Engineer: An arginine in a loop near the target's C-terminus sits between acidic residues from both chains of this antibody Fv. The target is a DNA-binding transcriptional regulator from Enterobacteriaceae, possibly just one domain of it.

Target sequence: MQLIGHNSYEQIRATLLSMIDWNEELRSRIGVMNYIHQRTRISRSVVAEVLAALRKGGYIEMNKGKLVAINRLPSEY

Starting Fv: VH: EVKLLESGGGLVQPGGSLKLSCAASGFTFSKSSMNWVRQAPGKGLEWIGEIFRGNDVTNYTPSLKDKFIISRDNAKNTLYLQMIKVRSEDTALYYCVRAKNYYYPFGSWGQGTLVTVSA VL: QAVVTQESALTTSPGETVTLTCRSSTGAVSEGQGANWVQEKPDHLFTGLIGGTSKRVPGVPARFSGSLIGDKAALTITGAQTEDEAIYFCALDYSHHWVFGGGTKLTVL

Analyst: That is target R72, numbering sequentially along each chain rather than by an antibody scheme. It starts with salt bridges to heavy E50 and light D93, while heavy Y102 lies against target L17, I20 and I70. All structures here are computed, and every verdict on binding is a prediction from the modelled interface, not a measurement.

Engineer: What does light D93Q, in CDR-L3, do in the first round?

Analyst: Predicted binding is stronger. Glutamine trades the salt bridge for a hydrogen bond to target R72, bonds to the L73 backbone and rests against P74 and S75. Heavy R53, heavy N55 and light H96 also gain hydrogen bonds. The longer, neutral amide seems to engage more of the loop while heavy E50 still balances the charge. The edit enters the parent sequence, the running best against which each round is compared.

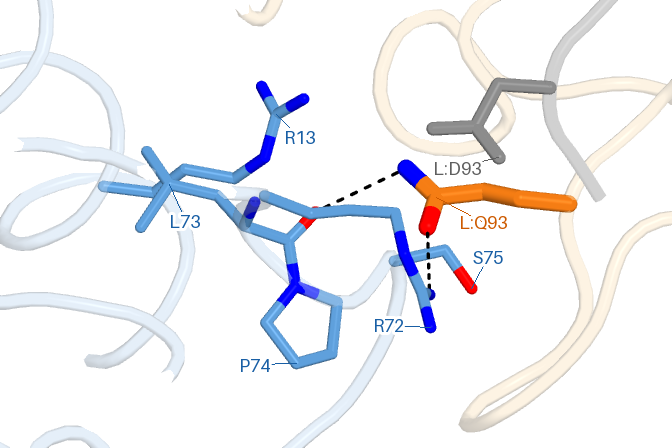
Light D93Q with target R13, R72, L73, P74 and S75, showing the old side chain in gray, the new one in orange and target residues in blue. Throughout, dashed lines are the polar contacts of just the one model drawn; the description keeps to bonds found in a majority of the models.

Engineer: And heavy E50S, in CDR-H2?

Analyst: It scores below the parent sequence. Serine keeps no lasting contact with the target, so R72 loses its remaining salt bridge. Light Q93 also loses its bond to R72, and heavy R53 its salt bridge to target E61. New contacts from heavy Y102 apparently cannot compensate, and E50 stays.

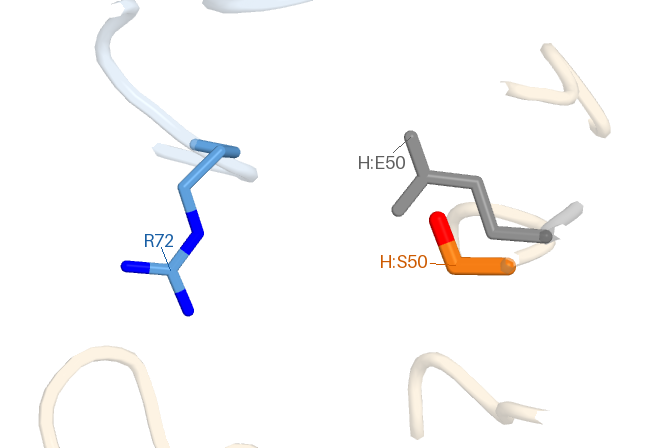
Heavy E50S beside target R72.

Engineer: How about light G32S + S95G, in CDR-L1 and CDR-L3?

Analyst: The pair outperforms the parent sequence in silico. Both old residues only graze the target. Light S32 now lies against target R13 and S75, bonding to R13 through its own backbone and to the backbone of S75. Light G95 hydrogen-bonds to S75, including backbone to backbone, perhaps because glycine lets the loops approach closely. Neither edit can be credited alone, and both carry forward.

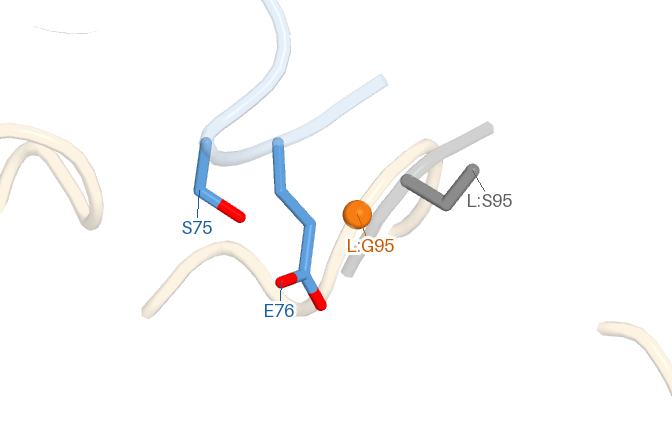
Light S95G with target S75 and E76.

Engineer: What happens with heavy V57N, in CDR-H2?

Analyst: Predicted binding is about the same. Valine rests on target G57, whereas asparagine contacts G57 and G58 and bonds to the backbone of K56 and G57. Those bonds may merely replace ones to water. The parent sequence keeps valine.

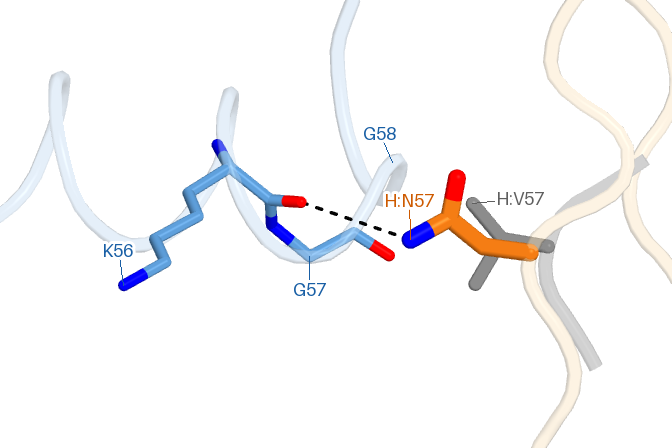
Heavy V57N near target K56, G57 and G58.

Engineer: And heavy E50I?

Analyst: The calculation strongly disfavors it. The salt bridge to target R72 disappears with no stable contact in its place, and heavy Y102 loses a hydrogen bond to target D21. Together with the serine result, this suggests the position needs its negative charge, and that a hydrophobic group suits the arginine even less. The edit is dropped.

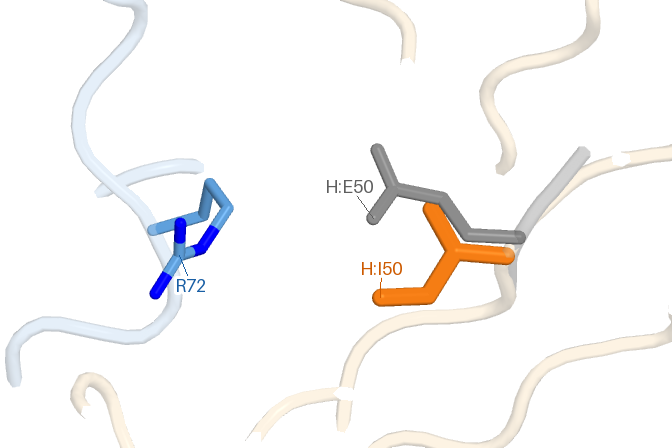
Heavy E50I next to target R72.

Engineer: What about light Y94I, in CDR-L3?

Analyst: It is predicted to boost binding. Either residue only brushes target S75, so direct contacts do not explain the gain. Light H96 picks up hydrogen bonds to the backbone of target E76 and Y77, while light S32 loses its bond to the S75 backbone. Isoleucine may help by reshaping its own loop. It joins the parent sequence.

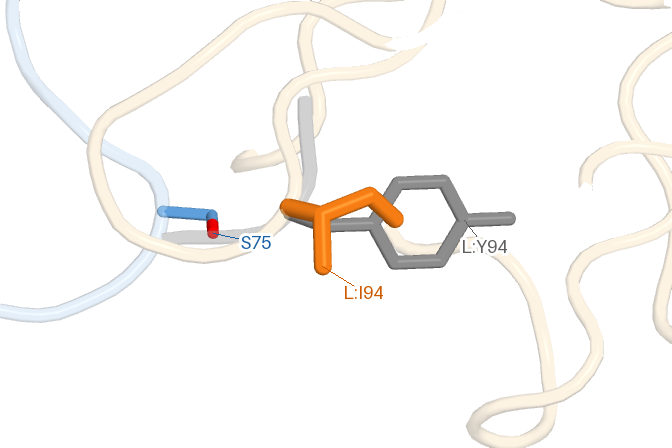
Light Y94I with target S75.

Engineer: How does heavy R53D, in CDR-H2, fare?

Analyst: Predicted binding is much weaker. Arginine makes a salt bridge with target E61 and a hydrogen bond to N71, while aspartate hardly reaches either. Placing a negative charge near E61 probably adds repulsion to that loss. R53 remains.

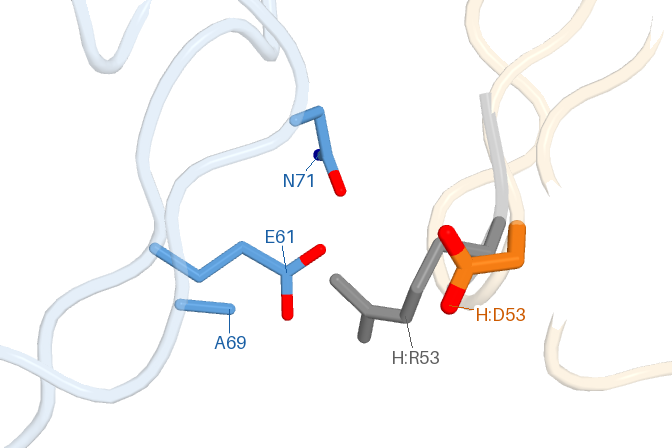
Heavy R53D with target E61, A69 and N71.

Engineer: What comes of heavy N55G + light H96V, in CDR-H2 and CDR-L3?

Analyst: They score far below the parent sequence. Glycine gives up the asparagine's hydrogen bonds to target E61 and the G58 backbone. Valine keeps a backbone bond to target R72 and contact with P74, but loses everything histidine does at Y59, E76 and Y77. Both edits remove polar side chains, so the blame cannot be divided, and neither is kept.

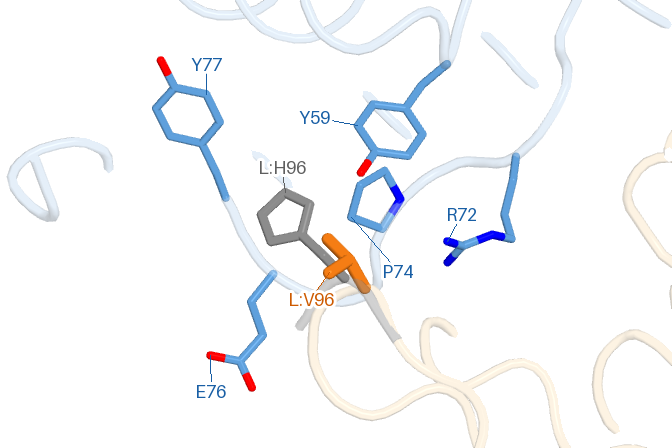
Light H96V with target Y59, R72, P74, E76 and Y77.

Engineer: And heavy F52M, in CDR-H2?

Analyst: It underperforms in silico. Phenylalanine spans target G58, Y59, N71 and R72, but methionine covers only G58 and Y59. Nearby, heavy R53 and N55 lose their hydrogen bonds. A flat ring seems to fill this surface better than a flexible chain, so F52 is retained.

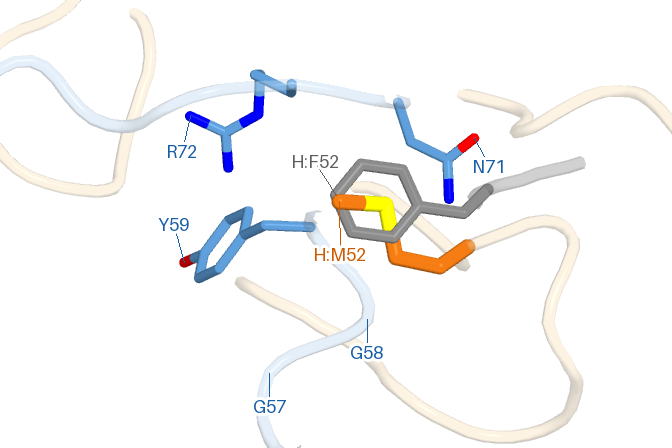
Heavy F52M among target G57, G58, Y59, N71 and R72.

Engineer: What does heavy F52W do there?

Analyst: It is predicted to diminish binding sharply. Tryptophan touches the same target residues as phenylalanine, yet hydrogen bonds vanish from heavy R53 to target N71, heavy N55 to E61 and heavy Y102 to D21. The larger ring may push its neighbours out of position, which would make size matter as well as aromaticity. The parent sequence stands.

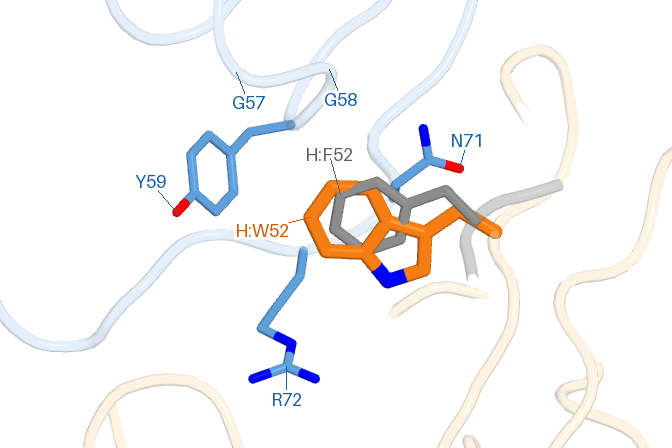
Heavy F52W among target G57, G58, Y59, N71 and R72.

Engineer: How about heavy N59R, in CDR-H2?

Analyst: It scores about level with the parent sequence. Asparagine only skims target Y59 and R72. Arginine lies along Y59 and bonds to it and to the G57 backbone, but brings positive charge close to R72. Light H96 also loses its bonds to target E76 and Y77. Gains and costs plausibly cancel, and the edit is not adopted.

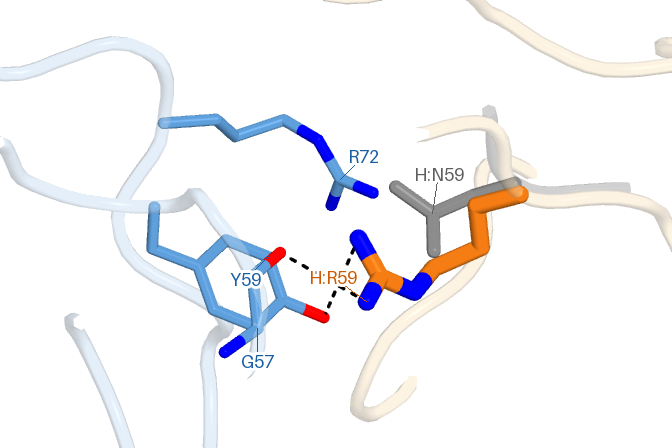
Heavy N59R with target G57, Y59 and R72.

Engineer: And heavy G54N, in the same loop?

Analyst: The calculation disfavors it. Both residues make only marginal contact with target E61, so the cause looks indirect. Heavy N55 loses its bond to E61, and light H96 its bonds to target E76 and Y77. Glycine may permit a turn that positions its neighbours, and it stays.

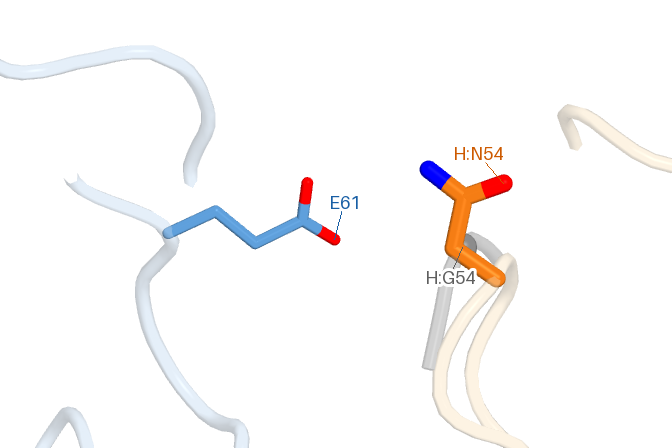
Heavy G54N near target E61.

Engineer: What is the result for light H96D?

Analyst: Predicted binding is weaker. Aspartate preserves only the backbone bond to target R72. Gone are histidine's packing against Y59, P74 and Y77 and its hydrogen bonds to Y59 and the E76 and Y77 backbone. This single edit suggests that a ring able to both pack and bond matters here. H96 is kept.

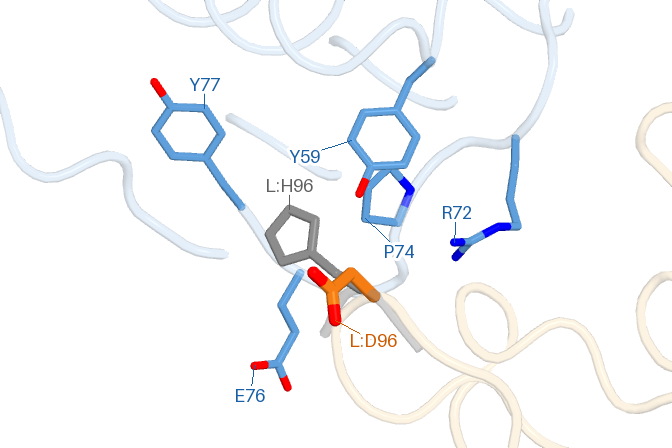
Light H96D with target Y59, R72, P74, E76 and Y77.

Engineer: And light G95T + W98A, both in CDR-L3?

Analyst: The combination underperforms badly in silico. Threonine keeps the backbone bonds to target S75, but alanine leaves R72 without the tryptophan that lies against it. Light H96 again loses its bonds to target E76 and Y77. The missing ring is a plausible cause, though threonine could also strain the loop. Both edits are discarded.

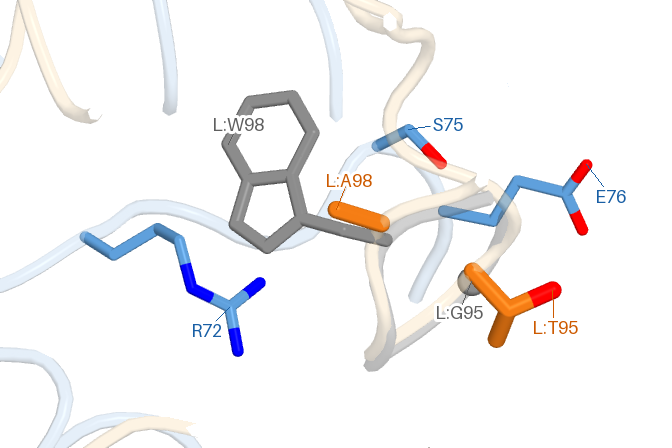
Light G95T + W98A with target R72, S75 and E76.

Engineer: What about heavy S33D, in CDR-H1?

Analyst: It scores below the parent sequence. Aspartate, like serine, scarcely meets target N71. Heavy Y102 exchanges its bond to target D21 for one to R13, heavy R53 loses its bond to N71, and light H96 its bond to E76. The new charge may unsettle its surroundings without finding a partner. Serine stays.

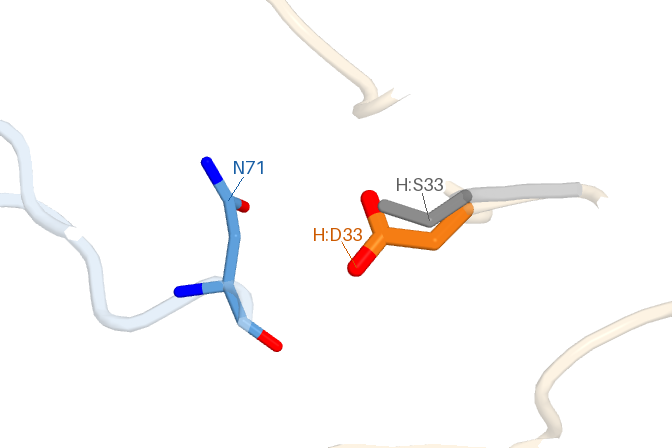
Heavy S33D beside target N71.

Engineer: How do heavy V57Y + light Q93T do?

Analyst: Predicted binding is far weaker. Tyrosine settles on target G57 and G58, which valine only grazes in this parent sequence. Threonine touches target P74 and S75 but lacks glutamine's hydrogen bonds to R72 and the L73 backbone, and light H96 loses its bonds to E76 and Y77. Threonine's short reach is a likely cause, although the tyrosine cannot be cleared. Neither carries forward.

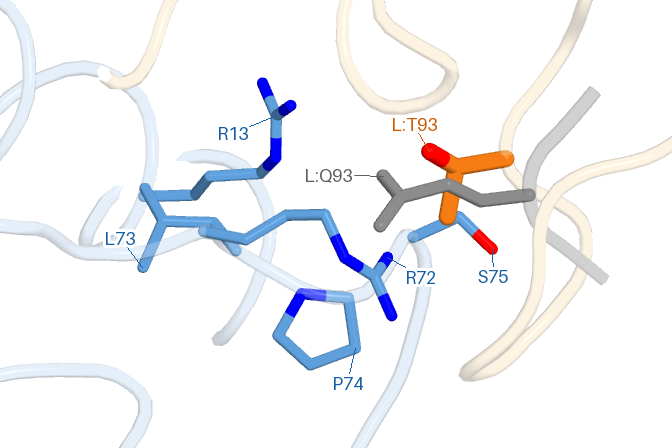
Light Q93T with target R13, R72, L73, P74 and S75.

Engineer: And heavy S33Q + light H96K?

Analyst: They are heavily disfavored by the calculation. Glutamine makes only glancing contact with target N71 and R72. Lysine retains the backbone bond to R72 and touches P74 and Y77, but loses target Y59 and the bonds to E76 and Y77. Heavy R53 and N55 also lose bonds to N71 and E61. Either edit could contribute, and both are left out.

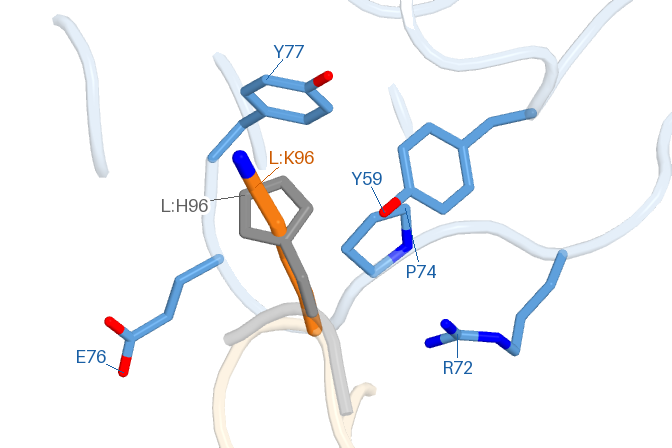
Light H96K with target Y59, R72, P74, E76 and Y77.

Engineer: Which design comes out best overall?

Analyst: The one with light G32S + D93Q + Y94I + S95G and an unchanged heavy chain. It scores far above the start, with a confidently modelled interface.

Final Fv: VH: EVKLLESGGGLVQPGGSLKLSCAASGFTFSKSSMNWVRQAPGKGLEWIGEIFRGNDVTNYTPSLKDKFIISRDNAKNTLYLQMIKVRSEDTALYYCVRAKNYYYPFGSWGQGTLVTVSA VL: QAVVTQESALTTSPGETVTLTCRSSTGAVSESQGANWVQEKPDHLFTGLIGGTSKRVPGVPARFSGSLIGDKAALTITGAQTEDEAIYFCALQIGHHWVFGGGTKLTVL

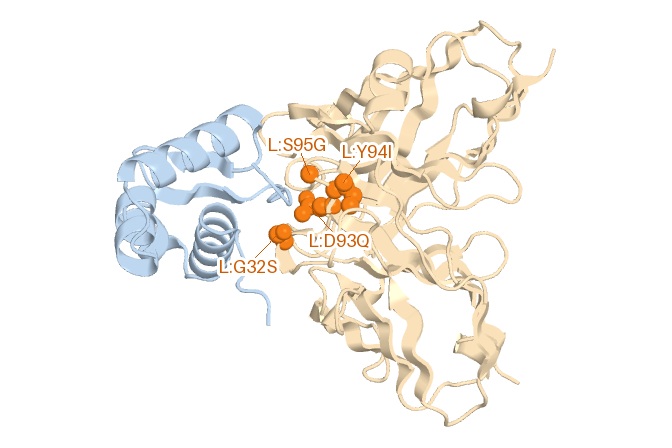
The whole final complex, with the target in pale blue, the binder in pale orange and side chains that differ from the start as orange spheres.

Engineer: So what does this target want from a binder?

Analyst: The predictions favor surrounding target R72 with an acid at heavy 50, a long neutral amide at light 93 and phenylalanine at heavy 52. Light W98 also lies against it, though that residue is never edited alone. For target E61 they favor arginine at heavy 53, with glycine at 54 and probably asparagine at 55.

Along the target's P74 to Y77 stretch, they favor histidine at light 96, isoleucine at light 94, and the pairing of light S32 with G95. Heavy Y102 covers the hydrophobic patch of target L17, I20 and I70, but no round tests a replacement.

The calculation argues against removing the charge at heavy 50, reversing it at heavy 53, swapping heavy F52 for a bulkier or more flexible residue, and putting aspartate at heavy 33 or light 96. Extra hydrogen bonds from heavy 57 or 59 bring no predicted gain, so the preference is for contacts that fit the target's R72 loop while leaving the neighbouring interactions intact.